Substitutions in a helical minibinder against PhnG

The target was alpha-D-ribose 1-methylphosphonate 5-triphosphate synthase subunit PhnG, from Burkholderiales: MTFPHSPPPTPPARARWLAVLAHAPRDLLKRHVESLPSLHFEVLRAPEIGLAMLRGRIGNKGDRFNVGEATITRCVVRHRDGETASIGIGYVLGRDPERVDWIARLDALLQHPRWHDALQADVIAPLAAESARLRASEQRETATSRVHFFNLQPEASS

The starting design was a three-helix minibinder of 66 residues: SEKKLYILLARASLKLAKENPKEADFGYAYIMTVAGAMDELIDDPEDKKELKEMLKEMEEIYEENN

Predicted structure:
């Protein structure tokens, strides 16, 4: 039973748009972000490149050991519109301060009822469609020499 | 092996959040990001099952501490 207020987006919906934004073609994502109105965001954590320790498990005890390190980039912003505020979070594998800034801002707006429907239709759906087209094109050309956009972003991290 | 990197980092993110619950926001966002593209990023059905469980656990940590 829904209440009279619009509920916040569900976690599966948020997982979907975060995945789309993390893996969208850079030039297309940039164009969508540049077309957004000028909105104010409070930067809670500026874009930061860091290292995450990768830990494995052995047996049923969960003993941890370092299997390696991964470069990550992360960012947190807040958007306020009236009495409503939302926190957006960008986190990607690799070195990509601009992308996490874009993700964090869009994530904040996507959680806001004023912006949610428009951004799903005008930003997320087109980005998801383009990512699917690029993946399909790669498979039709050849399977032996596949380059995923996901893989290219970690390459930039070194 | 690159697809194993996604699940390894998800595991690391959850472990870190358990150790430092006030820092769970990034791990939660990362695990959501991987889960949202699970079919593209994860091949192993057992890893997919684990990722779904990790997402639920991370959500609980995040909500209790953020």
């Amino acid at each position: 039973m829904t209440f009279p207020h619009s509920p916040p987006p569900t976690p599966p919906a948020r997982a979907r748009w975060l995945a789309v934004l993390a893996h969208a073609p850079r030039d297309l994502l940039k164009r969508h972000v540049e077309s957004l109105p000028s909105l104010h965001f409070e930067v809670l954590r500026a874009p930061e490149i860091g290292l995450a320790m990768l830990r494995g498990r052995i047996g049923n005890k969960g003993d941890r050991f370092n299997v390696g390190e991964a470069t990550i980039t992360r960012c947190v912003v807040r958007h306020r519109d009236g009495e409503t505020a939302s926190i957006g979070i960008g986190y990607v594998l690799g070195r990509d301060p601009e992308r996490v800034d874009w993700i964090a801002r869009l994530d904040a707006l996507l959680q806001h009822p004023r912006w949610h429907d428009a951004l799903q239709a005008d930003v997320i759906a087109p980005l998801a469609a383009e990512s699917a087209r690029l993946r399909a094109s790669e498979q039709r050309e050849t399977a032996t020499s596949r380059v995923h956009f996901f893989n290219l972003q970690p390459e930039a991290s070194s | 092996s690159e697809k194993k990197l996604y699940i390894l980092l998800a595991r690391a993110s959850l472990k870190l959040a358990k150790e430092n619950p006030k820092e769970a926001d990034f791990g939660y966002a990362y695990i959501m990001t991987v889960a949202g593209a699970m079919d593209e990023l994860i091949d192993d059905p057992e890893d997919k099952k684990e990722l779904k469980e990790m997402l639920k656990e991370m959500e609980e940590i995040y909500e209790e501490n953020n």

The site on PhnG combined a helical stretch, running from Pro11 to His23, with a strand surface that included Leu54, Ile72, Val76, Ile89, Tyr91 and Leu93. Around these largely nonpolar residues lay several target arginines, among them Arg16, Arg45, Arg74 and Arg135. All structures here were models, and all effects on binding were predicted from them rather than measured. Each trial was compared with the working design, meaning the best one up to that point.

Trial 1 put lysine in place of Glu2, a residue in the binder's first helix with no steady target contact. Predicted affinity was about the same, and the substitution was not kept. The lysine only grazed target Gln153, so the charge reversal probably had little to act on. A salt bridge between binder Glu23 and target Arg45 disappeared at no evident cost.

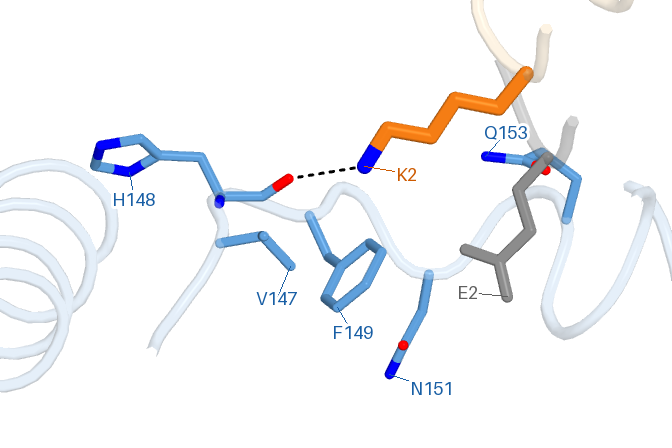
Lysine (orange) in place of binder Glu2 (gray), with target residues including His148, Phe149 and Gln153 in blue. These views use one predicted model apiece and draw its polar contacts as dashes; the text follows the consensus of the predictions, so the two can differ.

Trial 2 tested glycine in place of Glu59, which sat in the third helix and rested against target Pro11. The variant outperformed the start in silico and became the working design. Glycine made no lasting contact, but binder Tyr28 now met Pro11 and binder Leu9 reached target Leu93, while the Glu23 salt bridge was again absent. Removing a charged side chain beside the proline may have let nearby nonpolar groups settle closer.

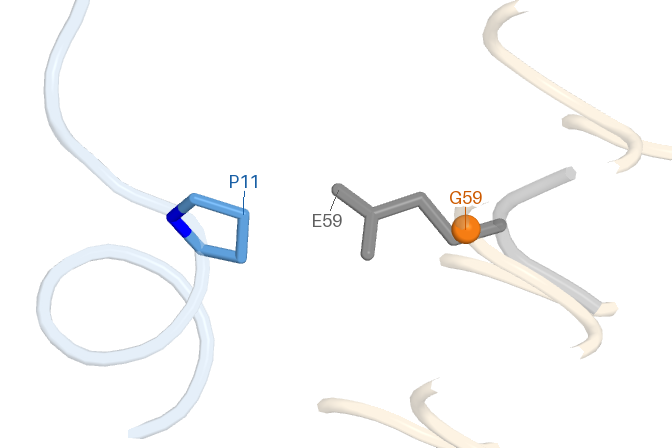
Glycine in place of binder Glu59, shown with target Pro11.

In trial 3, tyrosine went in place of Leu9, a first-helix residue lying against target Leu54, Tyr91 and Leu93. Predicted affinity was far lower, and leucine stayed. The variant could not be placed reliably on the target. A rigid ring with a polar hydroxyl was plausibly a poor match for a nonpolar space that accommodated leucine.

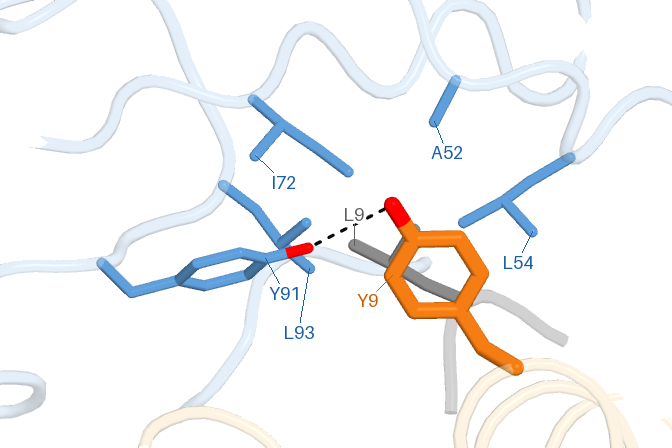
Tyrosine in place of binder Leu9, with target Leu54, Ile72, Tyr91 and Leu93.

Trial 4 used leucine in place of Met32, in the second helix, where methionine touched target Pro11, Arg14, Ala15 and Leu18. This was predicted to be advantageous and was carried forward. Leucine held on to Arg14, Ala15 and Leu18, although neither it nor binder Tyr28 now packed against Pro11. Being less flexible than methionine, it may have covered this part of the target helix with a smaller loss of freedom.

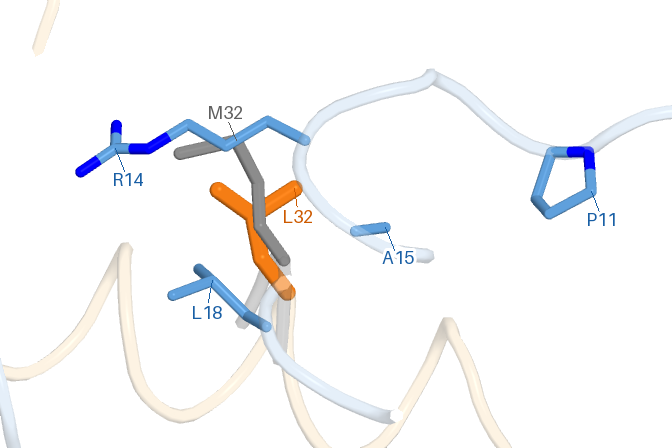
Leucine in place of binder Met32, with target Pro11, Arg14, Ala15 and Leu18.

Trial 5 put phenylalanine in place of Leu9, which by then contacted target Leu54, Ile72, Tyr91 and Leu93. The result was expected to be a much weaker binder and was dropped. The binder shifted, the ring kept only Leu54 of those partners, and binder Leu8 and Phe26 lost target Leu54 and Ile89, respectively. Since phenylalanine has no hydroxyl, ring size or shape looked like the problem it shared with tyrosine.

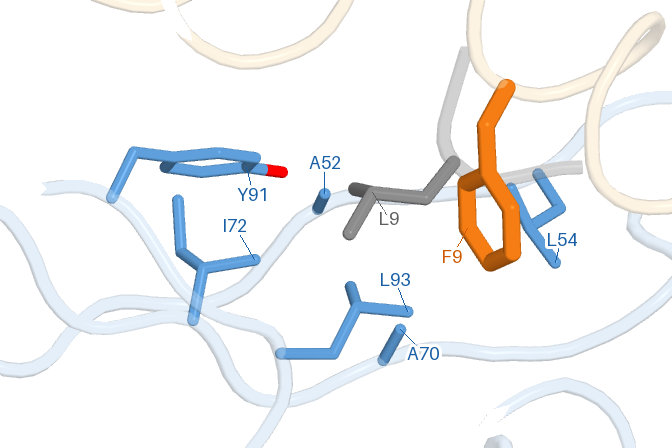
Phenylalanine in place of binder Leu9, with target Leu54, Ile72, Tyr91 and Leu93.

Trial 6 introduced aspartate in place of Phe26, whose ring extended from the second helix to target Arg45, Arg74, Val76, Ile89 and Tyr91. The substitution was predicted to be severely damaging and was discarded. No dependable bound arrangement emerged. Although the arginines might seem to invite an acid, a short carboxylate probably could not replace the ring's broad packing and would be costly to bury.

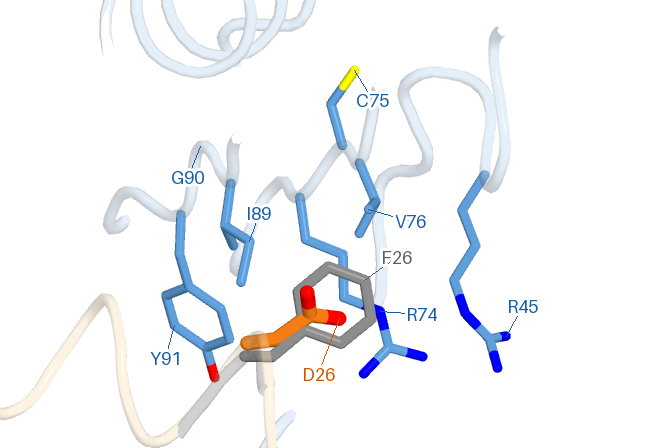
Aspartate in place of binder Phe26, laid onto the earlier pose, with target Arg45, Arg74, Val76, Ile89 and Tyr91.

Trial 7 combined arginine in place of Lys3, which had no steady contact from the first helix, with isoleucine in place of Thr33, which met target Leu18 from the second. The pair underperformed badly in silico, and neither was kept. The binder's placement became uncertain. Crowding at position 33 was a reasonable suspicion, but the two substitutions were never separated.

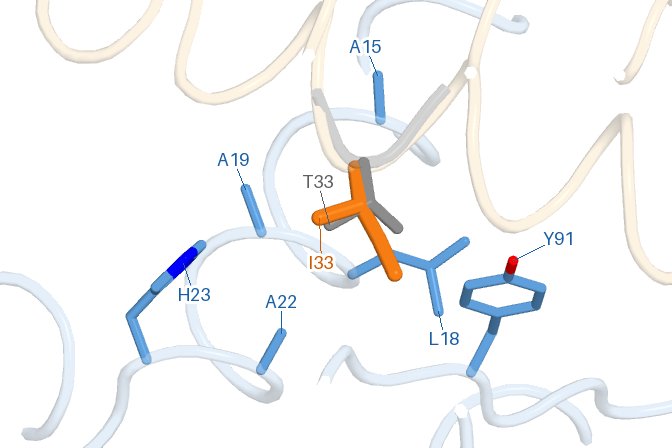
Isoleucine in place of binder Thr33, with target Leu18, Ala19, Ala22 and Tyr91.

Trial 8 had valine in place of Glu23, a second-helix residue that then only brushed target Arg45. Predicted affinity fell sharply, so glutamate remained. Valine found no steady partner, and binder Leu9 lost target Ile72. These small contact changes did not explain so large a drop, though valine may have suited the local backbone poorly.

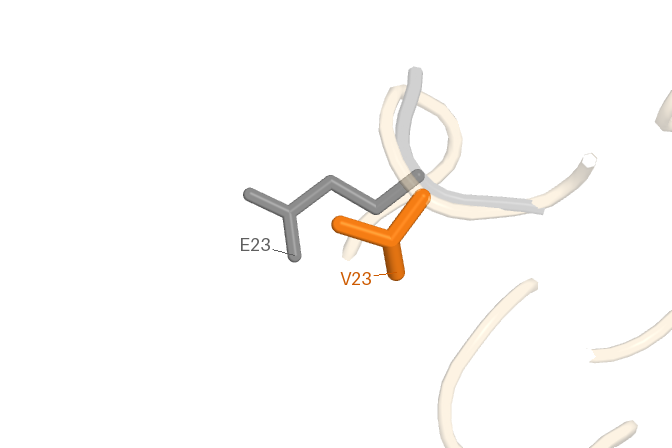
Valine in place of binder Glu23, with the old binder laid onto the new pose and no target residue near enough to draw.

In trial 9, lysine went in place of Tyr6, which leaned on target Leu93 from the first helix. This was expected to enhance affinity, and it entered the working design. Lysine made only glancing contact with target His23 and Leu93, while binder Glu40 gained a salt bridge to target Arg16. The benefit may have been indirect, with removal of the ring letting the second helix sit more favorably.

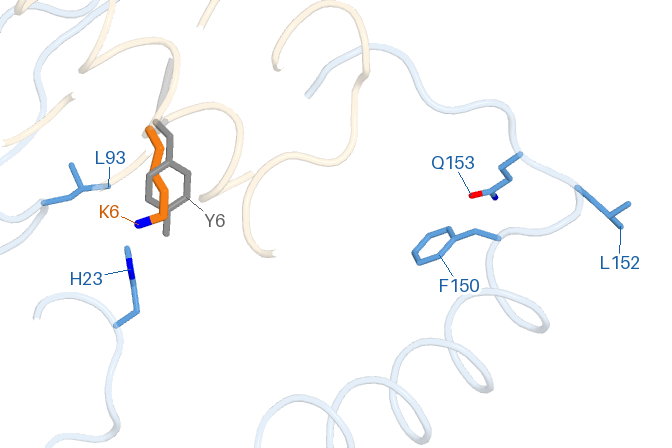
Lysine in place of binder Tyr6, with target residues including His23 and Leu93.

Trial 10 tested leucine in place of Ala35, a second-helix residue just within reach of target Pro11. The variant had much lower predicted affinity and was set aside. The new leucine had no steady contact, and although binder Leu32 gained Pro11, binder Glu40 lost its bridge to target Arg16. The added bulk perhaps disturbed the seating of the helix.

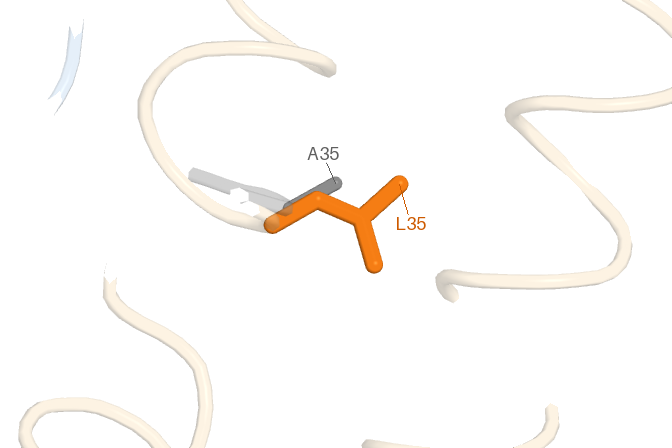
Leucine in place of binder Ala35, with no target residue close enough to show.

Trial 11 put glutamate in place of Lys4, in the first helix and without a regular target partner. It was predicted to be tolerated, with no clear gain, so the working design stood. Glutamate also stayed out of contact, which probably explained the indifference to charge. Elsewhere, binder Leu32 picked up target Pro11 and binder Leu41 lost target His23.

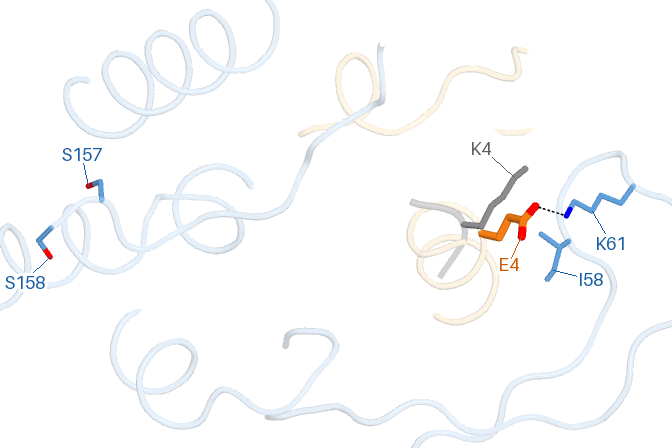
Glutamate in place of binder Lys4, with target Ile58, Lys61, Ser157 and Ser158.

Trial 12 paired serine in place of Leu5 with lysine in place of Leu8. These first-helix leucines had rested on target Leu93 and Leu54, respectively. The pair was expected to reduce affinity and was not retained. The binder adopted a different pose, with its Ser5 out of contact and its Lys8 against target Pro11. Losing nonpolar cover for the strands was a likely cause, though neither substitution could be singled out.

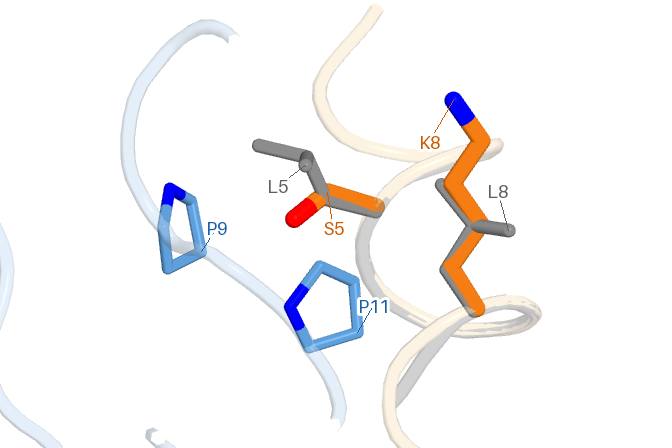
Serine and lysine in place of binder Leu5 and Leu8, with the old binder laid onto the new pose and target Pro9 and Pro11 shown.

Trial 13 used phenylalanine in place of Gly36, whose backbone in the second helix made a hydrogen bond to target Arg16. Predicted affinity was far lower, and glycine was kept. The model gave no trustworthy placement. Glycine lets a helix approach another surface very closely, and there was probably no room for a ring.

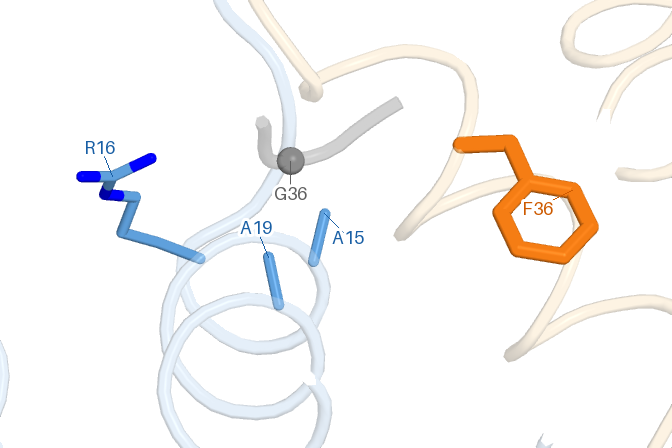
Phenylalanine in place of binder Gly36, laid onto the earlier pose, with target Ala15, Arg16 and Ala19.

Trial 14 introduced aspartate in place of Ala29, a second-helix residue tucked against target Ile89. This was predicted to be highly damaging and went no further. The bound position was again unresolved. Pressing a charge against isoleucine would likely strip away its water without supplying a polar partner.

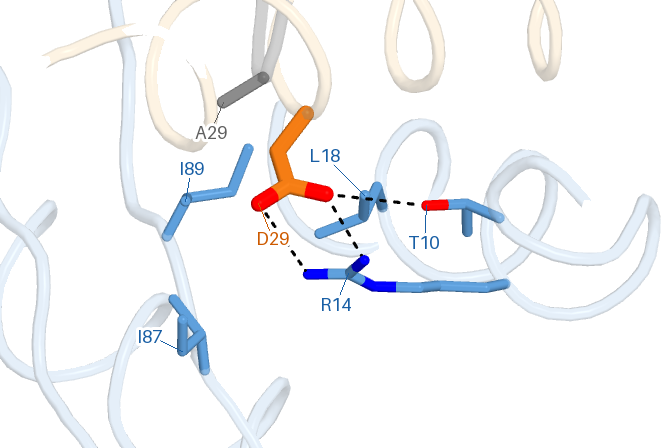
Aspartate in place of binder Ala29, with target Arg14, Leu18, Ile87 and Ile89.

Trial 15 combined glutamate in place of Lys4, still without a target contact, and phenylalanine in place of Leu9, still against target Leu54, Ile72, Tyr91 and Leu93. The variant greatly underperformed the working design in silico and was dropped. This time the ring kept those partners and added target Ala52, but binder Leu8, Glu40 and Leu41 lost their links to target Leu54, Arg16 and His23, respectively. The earlier single substitutions pointed to phenylalanine, which seemed to fit only at the expense of other contacts.

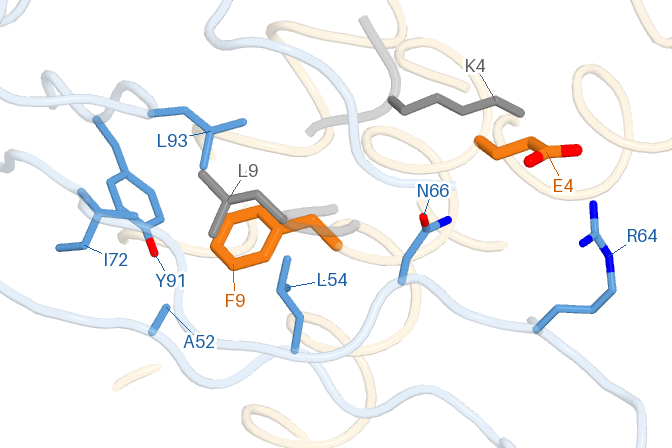
Glutamate and phenylalanine in place of binder Lys4 and Leu9, with target Ala52, Leu54, Ile72, Tyr91 and Leu93.

Trial 16 put glutamate in place of Leu16, a first-helix residue with no steady contact, and proline in place of Asp25, which lay on target Ile89 early in the second helix. The result was expected to be a stronger binder, and both substitutions were carried forward. Binder Glu16 only skimmed target Arg74, as Pro25 did Ile89. However, binder Glu23 formed salt bridges with target Arg45 and Arg74, and binder Leu5 gained target Leu54, while binder Leu9 lost target Tyr91. Proline may have steadied the start of the helix, or moving an acid from Ile89 toward the arginines may have helped. Neither substitution was tested alone.

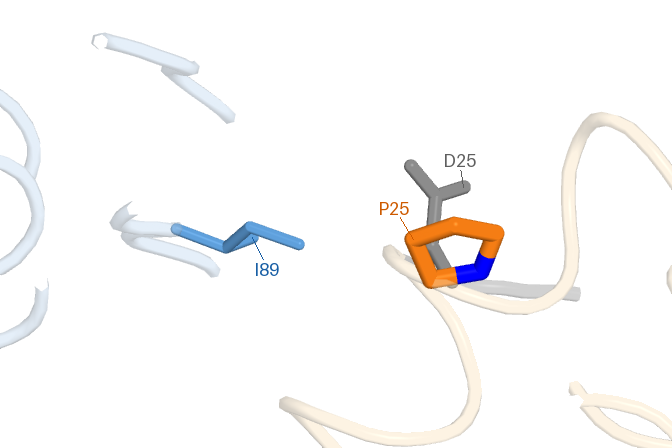
Proline in place of binder Asp25, with target Ile89.

Trial 17 had tryptophan in place of both Leu32 and Ala37 in the second helix. The leucine had covered target Arg14, Ala15 and Leu18, while the alanine lightly touched target Arg16 and Ala19. Predicted affinity dropped steeply, and both were rejected. Trp32 met target Pro11 and Ala15, and Trp37 lay against target Ala19 and His23, hydrogen bonding to the latter. Meanwhile binder Leu5 lost target Leu54 and binder Phe26 lost target Ile89, suggesting that one or both rings had loosened the fit on the strands.

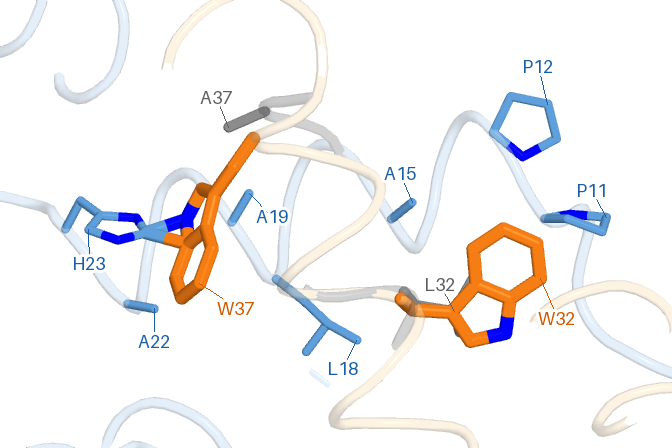
Tryptophans in place of binder Leu32 and Ala37, with target Pro11, Ala15, Leu18, Ala19 and His23.

Trial 18 tested glutamate in place of Leu32, on that same patch of target Arg14, Ala15 and Leu18. It was expected to reduce affinity greatly, so leucine stayed. The pose shifted, leaving glutamate scarcely touching target Pro11 and Arg14. New contacts appeared, including a salt bridge from binder Glu16 to target Arg74, but binder Leu9 lost target Ile72 and Leu93. The patch apparently called for nonpolar packing despite its arginine.

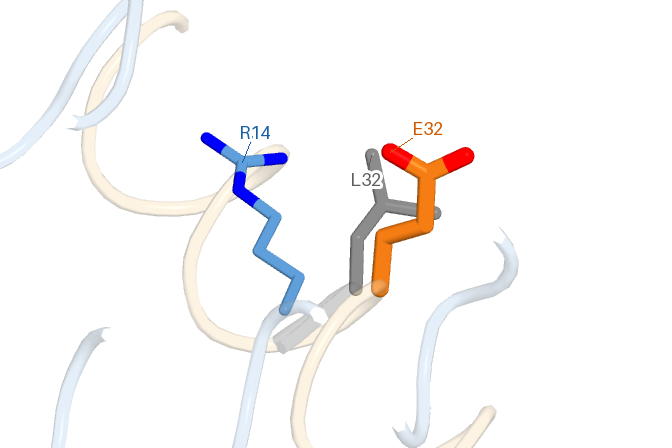
Glutamate in place of binder Leu32, with the old binder laid onto the new pose and target Arg14 shown.

Trial 19 put tyrosine in place of Glu16, which was in marginal contact with target Arg74. Predicted affinity was essentially unchanged, and glutamate remained. Tyrosine made no steady contact, and binder Glu23 lost its bridge to Arg74. Neither that bridge nor an acid at position 16 therefore seemed essential.

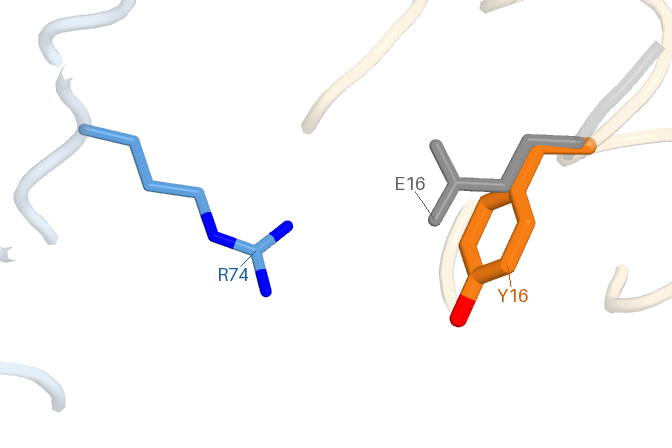
Tyrosine in place of binder Glu16, with target Arg74.

The best design overall came from trial 16 and differed from the start by Lys6, Glu16, Pro25, Leu32 and Gly59. Its predicted affinity was far higher than that of the start, and its interface was modelled with confidence.

Its sequence was: SEKKLKILLARASLKEAKENPKEAPFGYAYILTVAGAMDELIDDPEDKKELKEMLKEMGEIYEENN

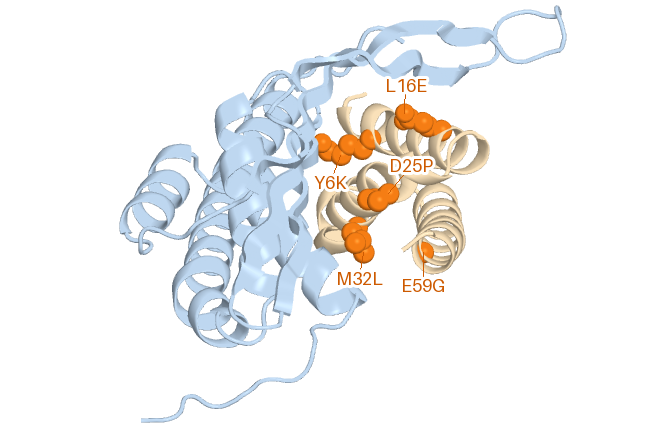
The final complex, with the target in pale blue, the binder in pale orange and side chains that differ from the start as orange spheres.

For this target, the predictions favored a closely fitted nonpolar face on the binder's first two helices. On the first, leucines at positions 5, 8 and 9 covered the patch formed by target Leu54, Ile72 and Leu93, with leucine strongly preferred to either aromatic residue tried at 9. On the second, the favored arrangement had an aromatic ring at 26 against target Val76, Ile89 and Tyr91, a small nonpolar residue at 29, leucine at 32 against the target helix, and glycine at 36. Binder Tyr30 and Thr33 added packing on target Tyr91 and Leu18, respectively. Glutamates at 23 and 40 paired with the surrounding target arginines, although individual salt bridges did not always track the outcome.

The predictions argued against acids at binder positions 26, 29 and 32, even with target arginines nearby, and against valine at 23, added bulk at 35 or 36, or making 5 and 8 polar together. They left more freedom at 2, 4 and 16. In general they favored modest side chains that let both helices stay seated over larger ones that gained local contacts while loosening the rest of the interface.